The target is a CASTOR ACT domain-containing protein, or possibly one domain of it.

Target sequence: MARMTLAVHSQLYSIHSFSPDASIAAEIFQQDMFFVGKTKDELSVVVPAELNLDSLEEESNWRCIEVIGPLGFSMTGILASVSGALADADISIFAISTFDTDYILVKRDKLSKAIIALKKKNYQITEY

Starting nanobody binder, numbered sequentially along the chain: EVQLVESGGGLVQAGGSLRLSCVASGISISGRRSAWYRQPPGNERDWVATIHGGSTVYADSVKGRFTVSRDNAKNTLYLQMNSLEPEDTATYYCWDNRENIWGQGTLVTVSS

Folding the sequences together gives this model.
Amino acid sequence: MARMTLAVHSQLYSIHSFSPDASIAAEIFQQDMFFVGKTKDELSVVVPAELNLDSLEEESNWRCIEVIGPLGFSMTGILASVSGALADADISIFAISTFDTDYILVKRDKLSKAIIALKKKNYQITEY
Amino acid sequence: EVQLVESGGGLVQAGGSLRLSCVASGISISGRRSAWYRQPPGNERDWVATIHGGSTVYADSVKGRFTVSRDNAKNTLYLQMNSLEPEDTATYYCWDNRENIWGQGTLVTVSS
């Protein structure tokens, strides 16, 4: 039985909102980690805080918690469990799933509380 | 059939080194997210290191001492363990992200 491991990234991130018709700046693709989501109503971009973007709205001061594993057939159960633990601690999240894993963003000032809540649920927490 | 088989474990004195191997069959490990875990006696299985493409990341307890690598031609994942400490005593397992499969493990015992 392997304990689920989560890793905390050291960087701060910002979440930006653009109109759905906006162009994606080329410099975003130069970042080691970024996320882009597009719907008919919005272009949403997550980038390191150092990157200045001319967006309509910005939510700053996010830290990223990555699911290291183990992962597999219960991917939806993993996100539900992590988000449930954080919800029980009254911590708002921004969740992103990729092909390999999930990323959960929490505000910087909530990170310590988030780590405590996750450890109580027997998650192993490590840092990049 | 998909299998992961670890080897290279054994008894070693504190301060010593070991190199673990994990040979994959039935899948190619090239470019995949693969990892080493360890289970100390009587404890849960804990994450040690991950390799994905060319990037590596390590648990704080092993940083600077352990190195994960991969030989795609041999379809083999490696864990180089240096400056071993008694708390590194554990059964070491390799894991593949896509298949969510484990090897049978290889025992490492570090004596003081």

Every structure described here, and every gain, loss or lack of change, was estimated by computation rather than measured.

## Design 1: W95→Y

The edit W95→Y, in the binder's CDR3, was predicted to stabilize the complex greatly. Tryptophan had rested against P70 and L71 in a target loop. Tyrosine kept the packing on P70 and added a hydrogen bond to the L71 backbone, suggesting that this site suits a ring tipped with a hydrogen-bond donor. Elsewhere, binder R98 gained a salt bridge to target D100, while binder R33, R45 and N97 each lost a hydrogen bond. This design became the running best.

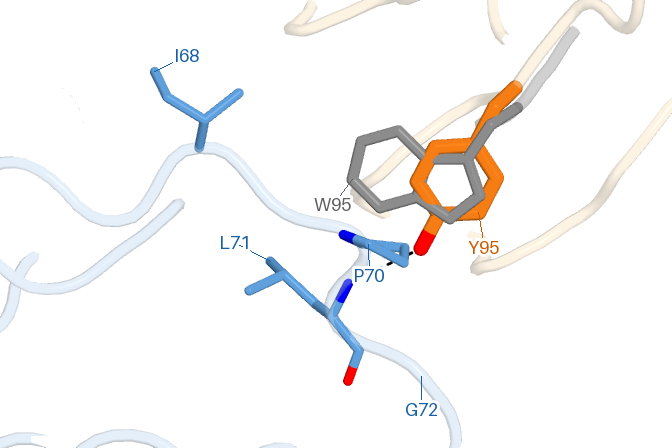
W95→Y beside target P70 and L71, with the old side chain in gray, the new one in orange and target residues in blue. Each close-up shows one of several predicted models, with close polar atoms joined by dashes; only those that persist from model to model count as bonds in the text.

## Design 2: R33→Q and R98→P

With R33→Q in CDR1 and R98→P in CDR3, the design ranked lower than the running best. The arginines had formed salt bridges with target E66 and D100, respectively. Glutamine hydrogen-bonded to E66 and the V67 backbone and lay against I68 and T101, while proline packed against target F99 and D100. These neutral contacts apparently did not repay the loss of both charge pairs, although the cost could not be divided between the edits.

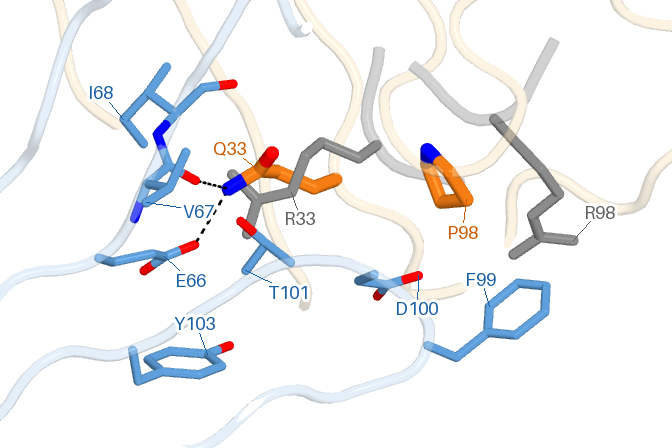
R33→Q and R98→P among target E66, V67, I68, F99, D100 and T101.

## Design 3: N100→P

N100→P, in CDR3, was predicted to destabilize the complex. The binder's asparagine had packed against target G72 and hydrogen-bonded to its backbone. Proline, which cannot donate a hydrogen bond, only grazed target L71, G72 and S74. Binder N97 gained a bond to the backbone of target D100, but R98 lost its salt bridge there. In this setting, the rigid residue may have disturbed how the loop presented its neighbors.

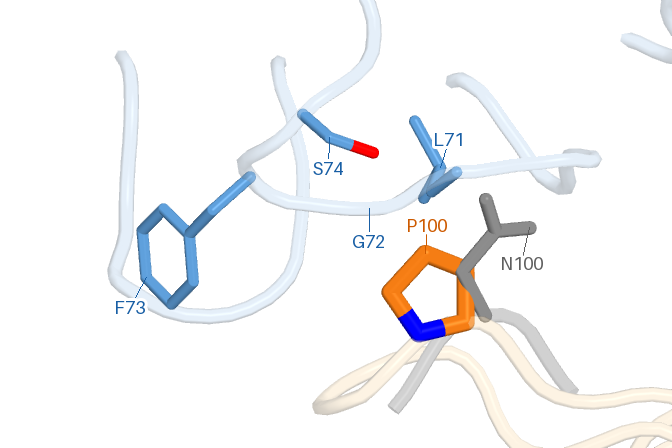
N100→P next to target L71, G72 and S74.

## Design 4: R33→Y, Y95→R and R98→F

The combination of R33→Y, Y95→R and R98→F ranked far lower. Tyrosine at 33 replaced the salt bridge to target E66 with a hydrogen bond, also bonding to the V67 backbone and contacting I68 and D100. Arginine at 95 still reached the target's L71 backbone but no longer covered P70. Phenylalanine at 98 lay against target F73, away from F99 and D100. Losing both salt bridges along with the ring on P70 plausibly accounted for the size of the drop.

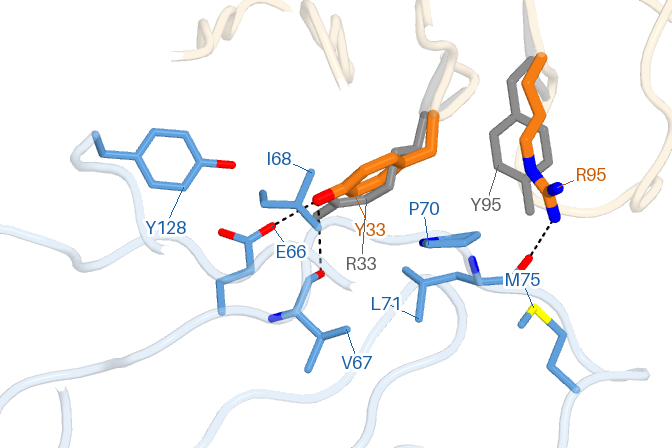
R33→Y and Y95→R near target E66, V67, I68, P70 and L71.

## Design 5: V57→I

V57→I, in CDR2, left the ranking essentially unchanged. Valine had packed against target Y128, and isoleucine, one carbon larger, reached T126 as well. Framework W47 of the binder also picked up target Q124. The extra contact brought no clear benefit, so design 1 remained the running best.

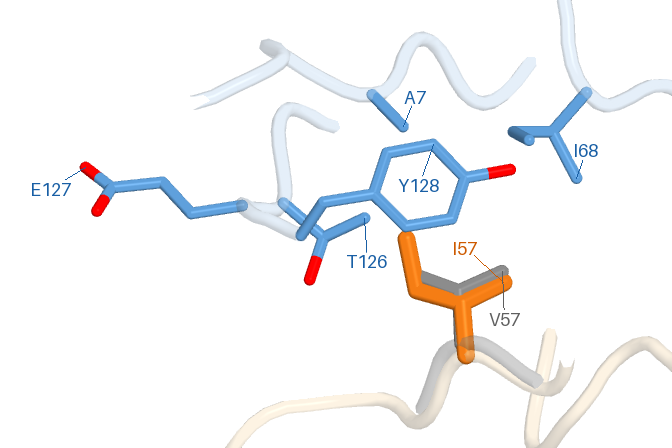
V57→I against target T126 and Y128.

## Design 6: G54→K and Y95→W

Pairing G54→K in CDR2 with the reversion Y95→W gave a design that ranked lower. Neither glycine nor lysine at 54 made lasting contact with the target. Tryptophan again lay on target P70 and L71 without the hydrogen bond to the L71 backbone. Binder R33 and N97 gained bonds to the target backbone, but the outcome still agreed with the preference for tyrosine in design 1.

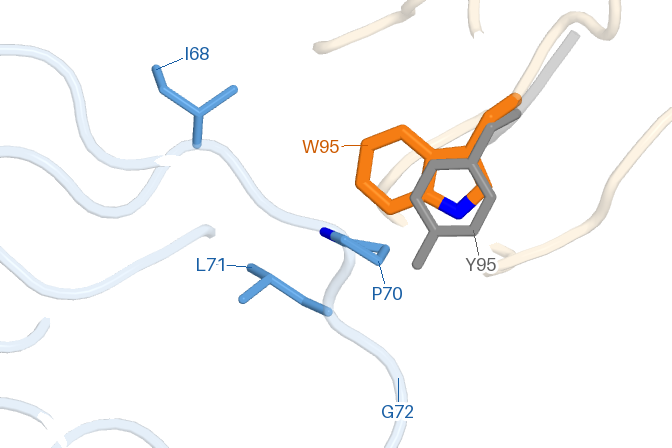
Y95→W beside target P70 and L71.

## Design 7: N97→Y and R98→A

Together, the CDR3 edits N97→Y and R98→A were predicted to destabilize the complex. Tyrosine preserved what asparagine had done, bonding to the backbone of target I68 and packing against L71. Alanine was too short to replace arginine's contact with target F99 and had no charge to pair with D100. That loss was the likelier cause, though framework contacts also shifted and binder Y58 lost its backbone hydrogen bond to target T126.

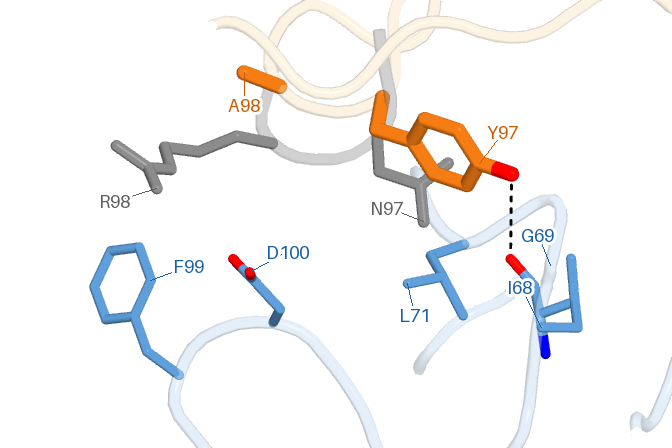
N97→Y and R98→A near target I68, L71, F99 and D100.

## Design 8: R33→L and V57→M

The design carrying R33→L and V57→M ranked below the running best. Leucine gave up the salt bridge to target E66 and instead lay against D100, putting a nonpolar group beside an acidic residue. Methionine at 57 kept the contact with target Y128 and extended to I68. The poor chemical match at 33 may have been responsible, but neither edit was tried alone.

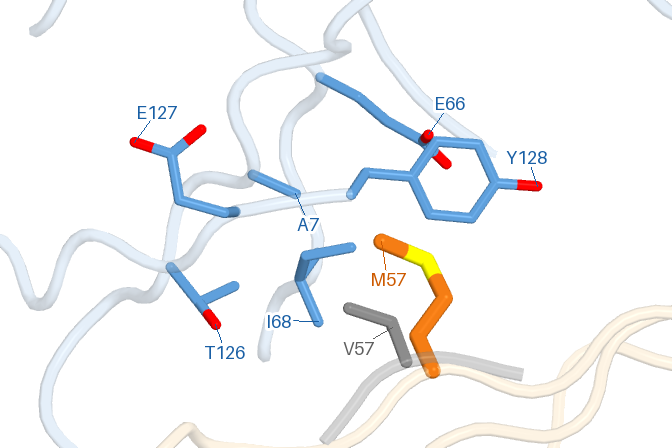
V57→M near target I68 and Y128.

## Design 9: Y58→L

On its own, Y58→L in CDR2 lowered the ranking. The backbone of binder Y58 had hydrogen-bonded to target T126, whereas leucine made no persistent contact. Because leucine has the same backbone groups, any effect on that bond was presumably indirect. The tyrosine side chain may have helped hold this stretch of the binder in position.

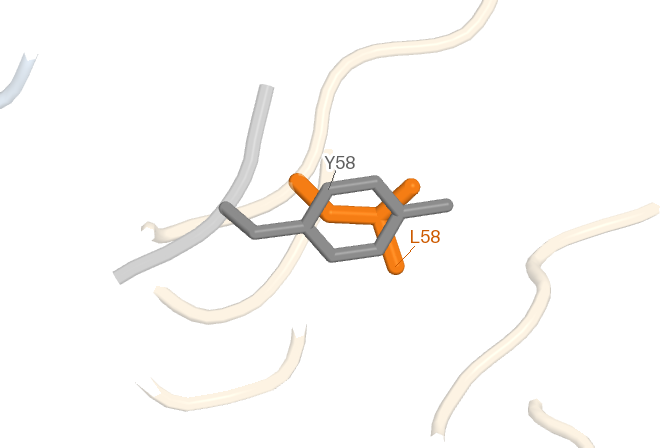
Y58→L, with no target residue close enough to be drawn.

## Design 10: T50→S

The CDR2 edit T50→S was predicted to leave the stability of the complex about the same. Threonine and serine both merely brushed target I68, so the missing methyl group had probably contributed little. A new hydrogen bond between binder R33 and target Y103 brought no evident advantage, and the edit was not carried forward.

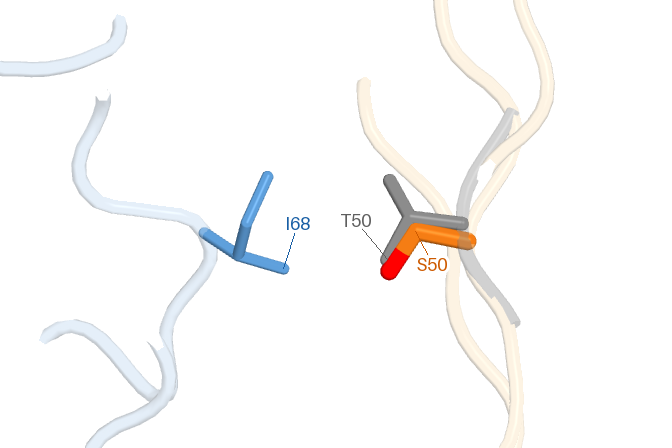
T50→S beside target I68.

## Design 11: V57→A, Y58→F and N97→I

With V57→A, Y58→F and N97→I, the design ranked far lower. Its placement on the target could not be modelled with confidence, so the new contacts were unknown. The original residues had supplied packing on target Y128, a backbone hydrogen bond to T126, and contacts with I68 and L71, respectively. Isoleucine could not have reproduced asparagine's side-chain bond to the I68 backbone, but no single cause could be established.

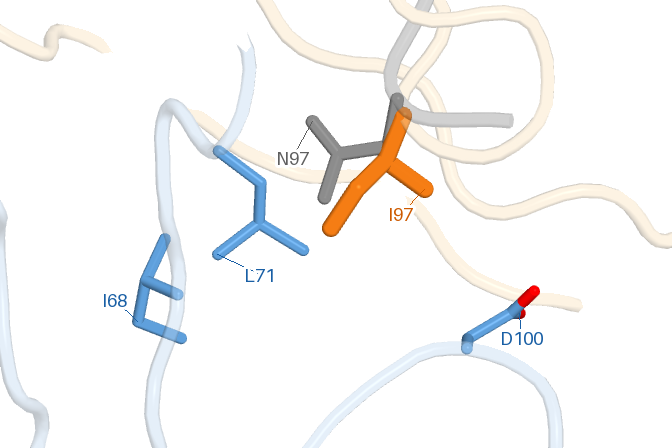
N97→I near target I68, L71 and D100.

## Design 12: Y58→H

Y58→H was predicted to destabilize the complex. Histidine kept only a faint contact with target T126 in place of the backbone hydrogen bond, and the distant salt bridge from binder R98 to target D100 disappeared too. As with leucine, the effect seemed indirect, and a smaller aromatic ring did not stand in for tyrosine.

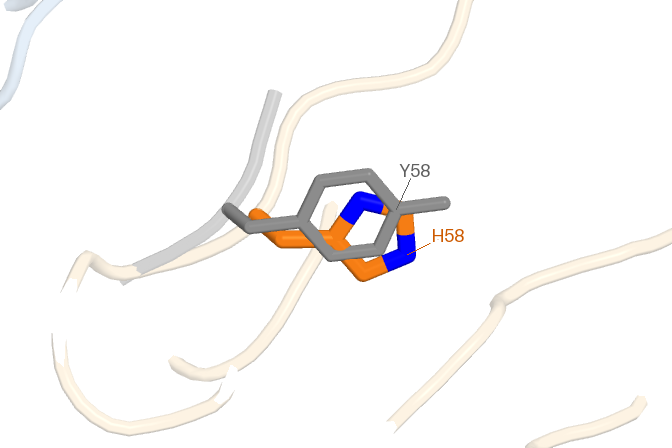
Y58→H, with no target residue near enough to appear.

## Design 13: Y95→M

The single edit Y95→M ranked lower than the running best. Methionine still packed against target P70 but made no hydrogen bond to the L71 backbone. Since tryptophan had also offered packing without that bond, the comparison suggested that nonpolar contact alone fell short here and that the tyrosine hydroxyl mattered.

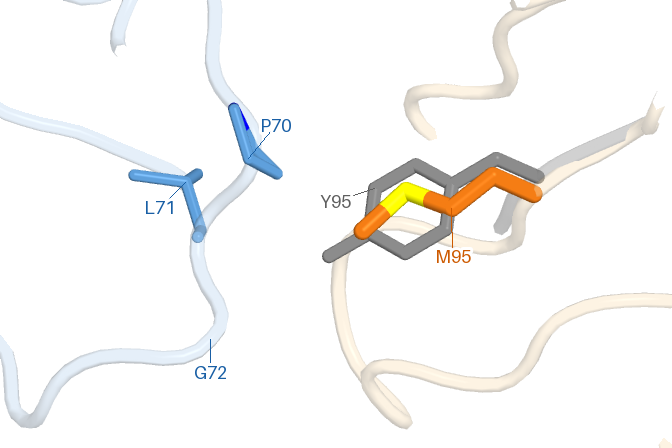
Y95→M beside target P70 and L71.

## Design 14: G31→Y, R33→M and V57→I

The edits G31→Y, R33→M and V57→I were jointly predicted to stabilize the complex. In CDR1, tyrosine at 31 lightly touched target D100, where glycine had made no regular contact. Methionine at 33 exchanged the salt bridge with target E66 for packing against I68 and T101, perhaps because its flexible, unbranched chain could settle on a surface that leucine had missed. Isoleucine again spanned target T126 and Y128.

V57→I had been neutral alone, which pointed toward the CDR1 edits without separating them. The E66 salt bridge was evidently dispensable, and all three edits passed into the new running best.

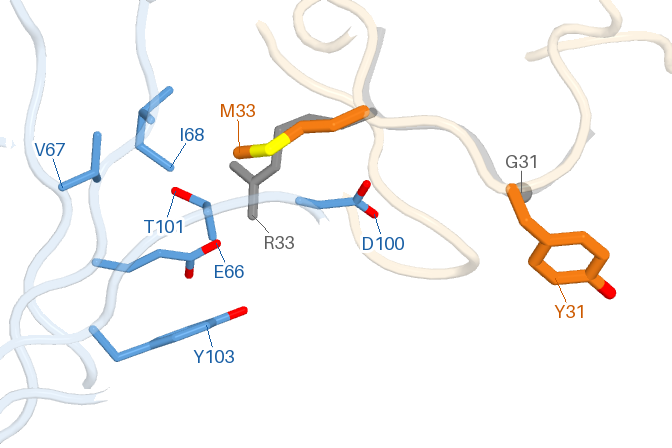
R33→M and G31→Y near target E66, I68, D100 and T101.

## Design 15: M33→Q and N100→T

Introducing M33→Q and N100→T sent the ranking far below that of design 14. Glutamine hydrogen-bonded to the backbone of target I68 but lost methionine's packing on I68 and T101. Threonine left the target's G72 backbone to bond with S74 and touch M75, while binder W102 lost contact with target P70. The new polar contacts seemed a poor exchange for the hold on the segment from I68 to G72, though either edit could have dominated.

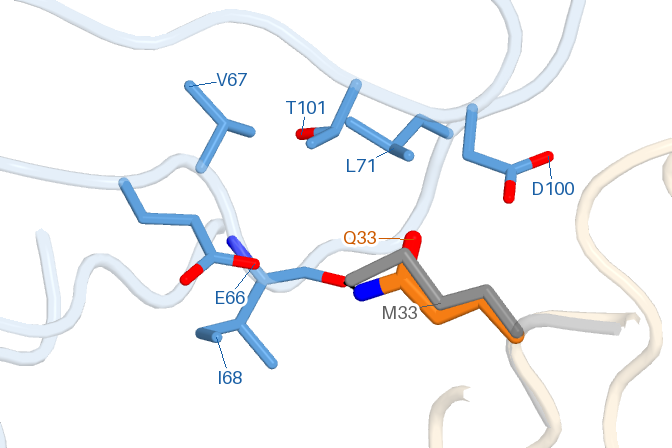
M33→Q near target I68 and T101.

## Design 16: S34→M and N100→P

S34→M in CDR1, combined with N100→P, ranked higher. Neither residue at 34 had a sustained contact with the target. Proline gave up the hydrogen bond to target G72 but this time packed against that residue. Binder N97 gained a bond to the target's L71 backbone, R98 kept its salt bridge, and W102 lost contact with target P70.

Proline alone had ranked lower in design 3, so its value appeared to depend on its surroundings. Methionine at 34 or the edits inherited from design 14 may have helped seat CDR3, but the contacts did not show which. This became the running best.

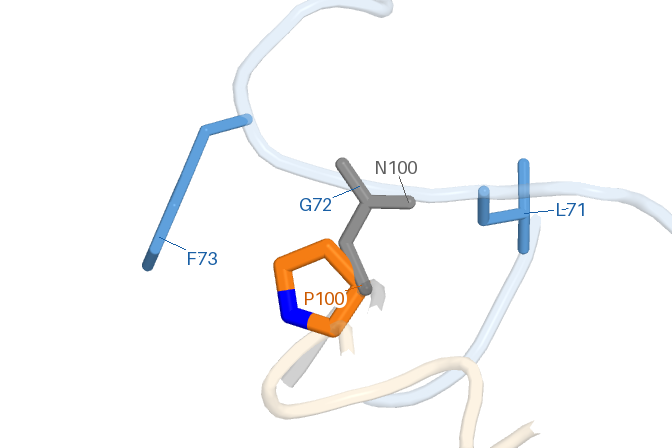
N100→P against target L71 and G72.

## Design 17: Y58→Q and Y95→E

The pair Y58→Q and Y95→E was predicted to destabilize the complex. By now binder Y58 only skimmed target T126, and glutamine did likewise. The clearer change was at 95, where glutamate retained just slight contact with target P70 and L71. A charged carboxylate can neither cover a proline as a ring does nor donate a hydrogen bond to the backbone, which probably contributed to the decline.

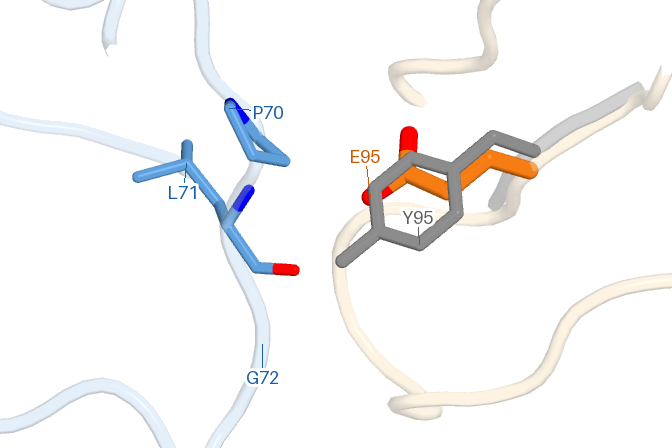
Y95→E beside target P70 and L71.

## Design 18: H52→N

A lower ranking followed H52→N in CDR2. Histidine had both packed against target D100 and hydrogen-bonded to it, whereas asparagine scarcely reached it. Although both side chains can donate hydrogen bonds, the length and flat ring of histidine seemed better suited to this gap.

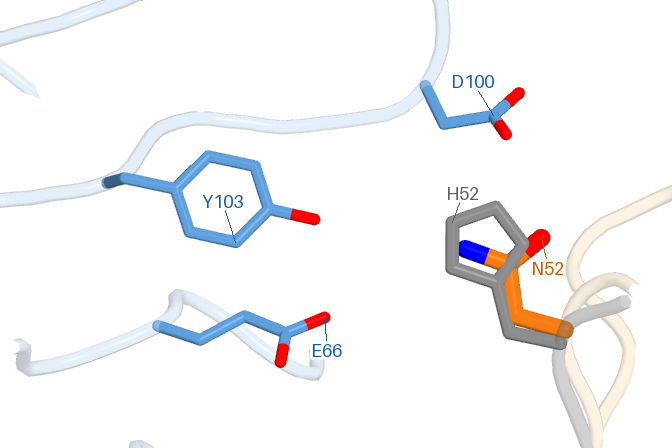
H52→N near target D100.

## Design 19: I57→V and P100→Q

With I57→V and P100→Q, the design ranked lower than the running best. Valine kept the contact with target Y128 but lost T126. Glutamine packed against target L71 as well as G72, so the binder did not lack contact there. Valine and isoleucine had ranked alike earlier, hinting that the loss of proline's rigidity mattered more in this setting, but the edits were not separated.

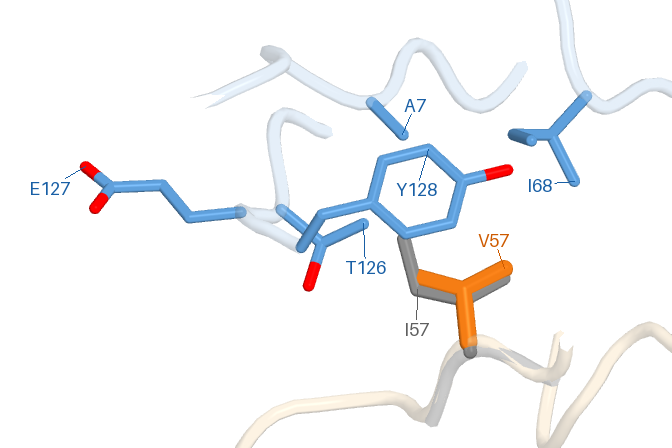
I57→V against target T126 and Y128.

## What the predictions favor

Design 16 was the best overall, ranking far higher than the starting nanobody, and its interface was modelled with confidence. It carried G31→Y, R33→M, S34→M, V57→I, W95→Y and N100→P.

Final sequence: EVQLVESGGGLVQAGGSLRLSCVASGISISYRMMAWYRQPPGNERDWVATIHGGSTIYADSVKGRFTVSRDNAKNTLYLQMNSLEPEDTATYYCYDNREPIWGQGTLVTVSS

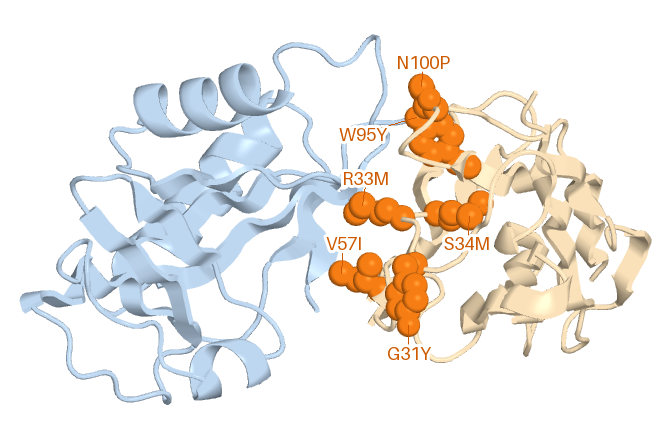
The final complex, with the target in pale blue, the binder in pale orange and the side chains that differ from the start as orange spheres.

The predictions favored a binder that combined packing with backbone hydrogen bonds along target I68 to G72. The clearest preference was for tyrosine at binder position 95, covering P70 and bonding to L71. Binder N97 bonded to the I68 and L71 backbones, while M33, T50 and framework W47 surrounded the I68 side chain. Framework Y37 and R45, which like W47 were never varied, added packing on target A2, with Y37 also reaching P70.

At target D100, the favored partners were binder histidine 52 and arginine 98, whose long chain also lay against F99. At target Y128, a branched nonpolar residue at binder 57 sufficed, with valine and isoleucine ranking alike in direct comparison. Y31, M33, M34 and P100 were favored only in combinations, and may not transfer singly.

The changes to avoid, by these predictions, were replacing Y95, shortening H52, removing the charge at 98 (tested only alongside other edits), and replacing Y58 despite its slight contact. Additional contacts did not reliably raise the ranking, particularly when they displaced those at target P70, L71 or D100.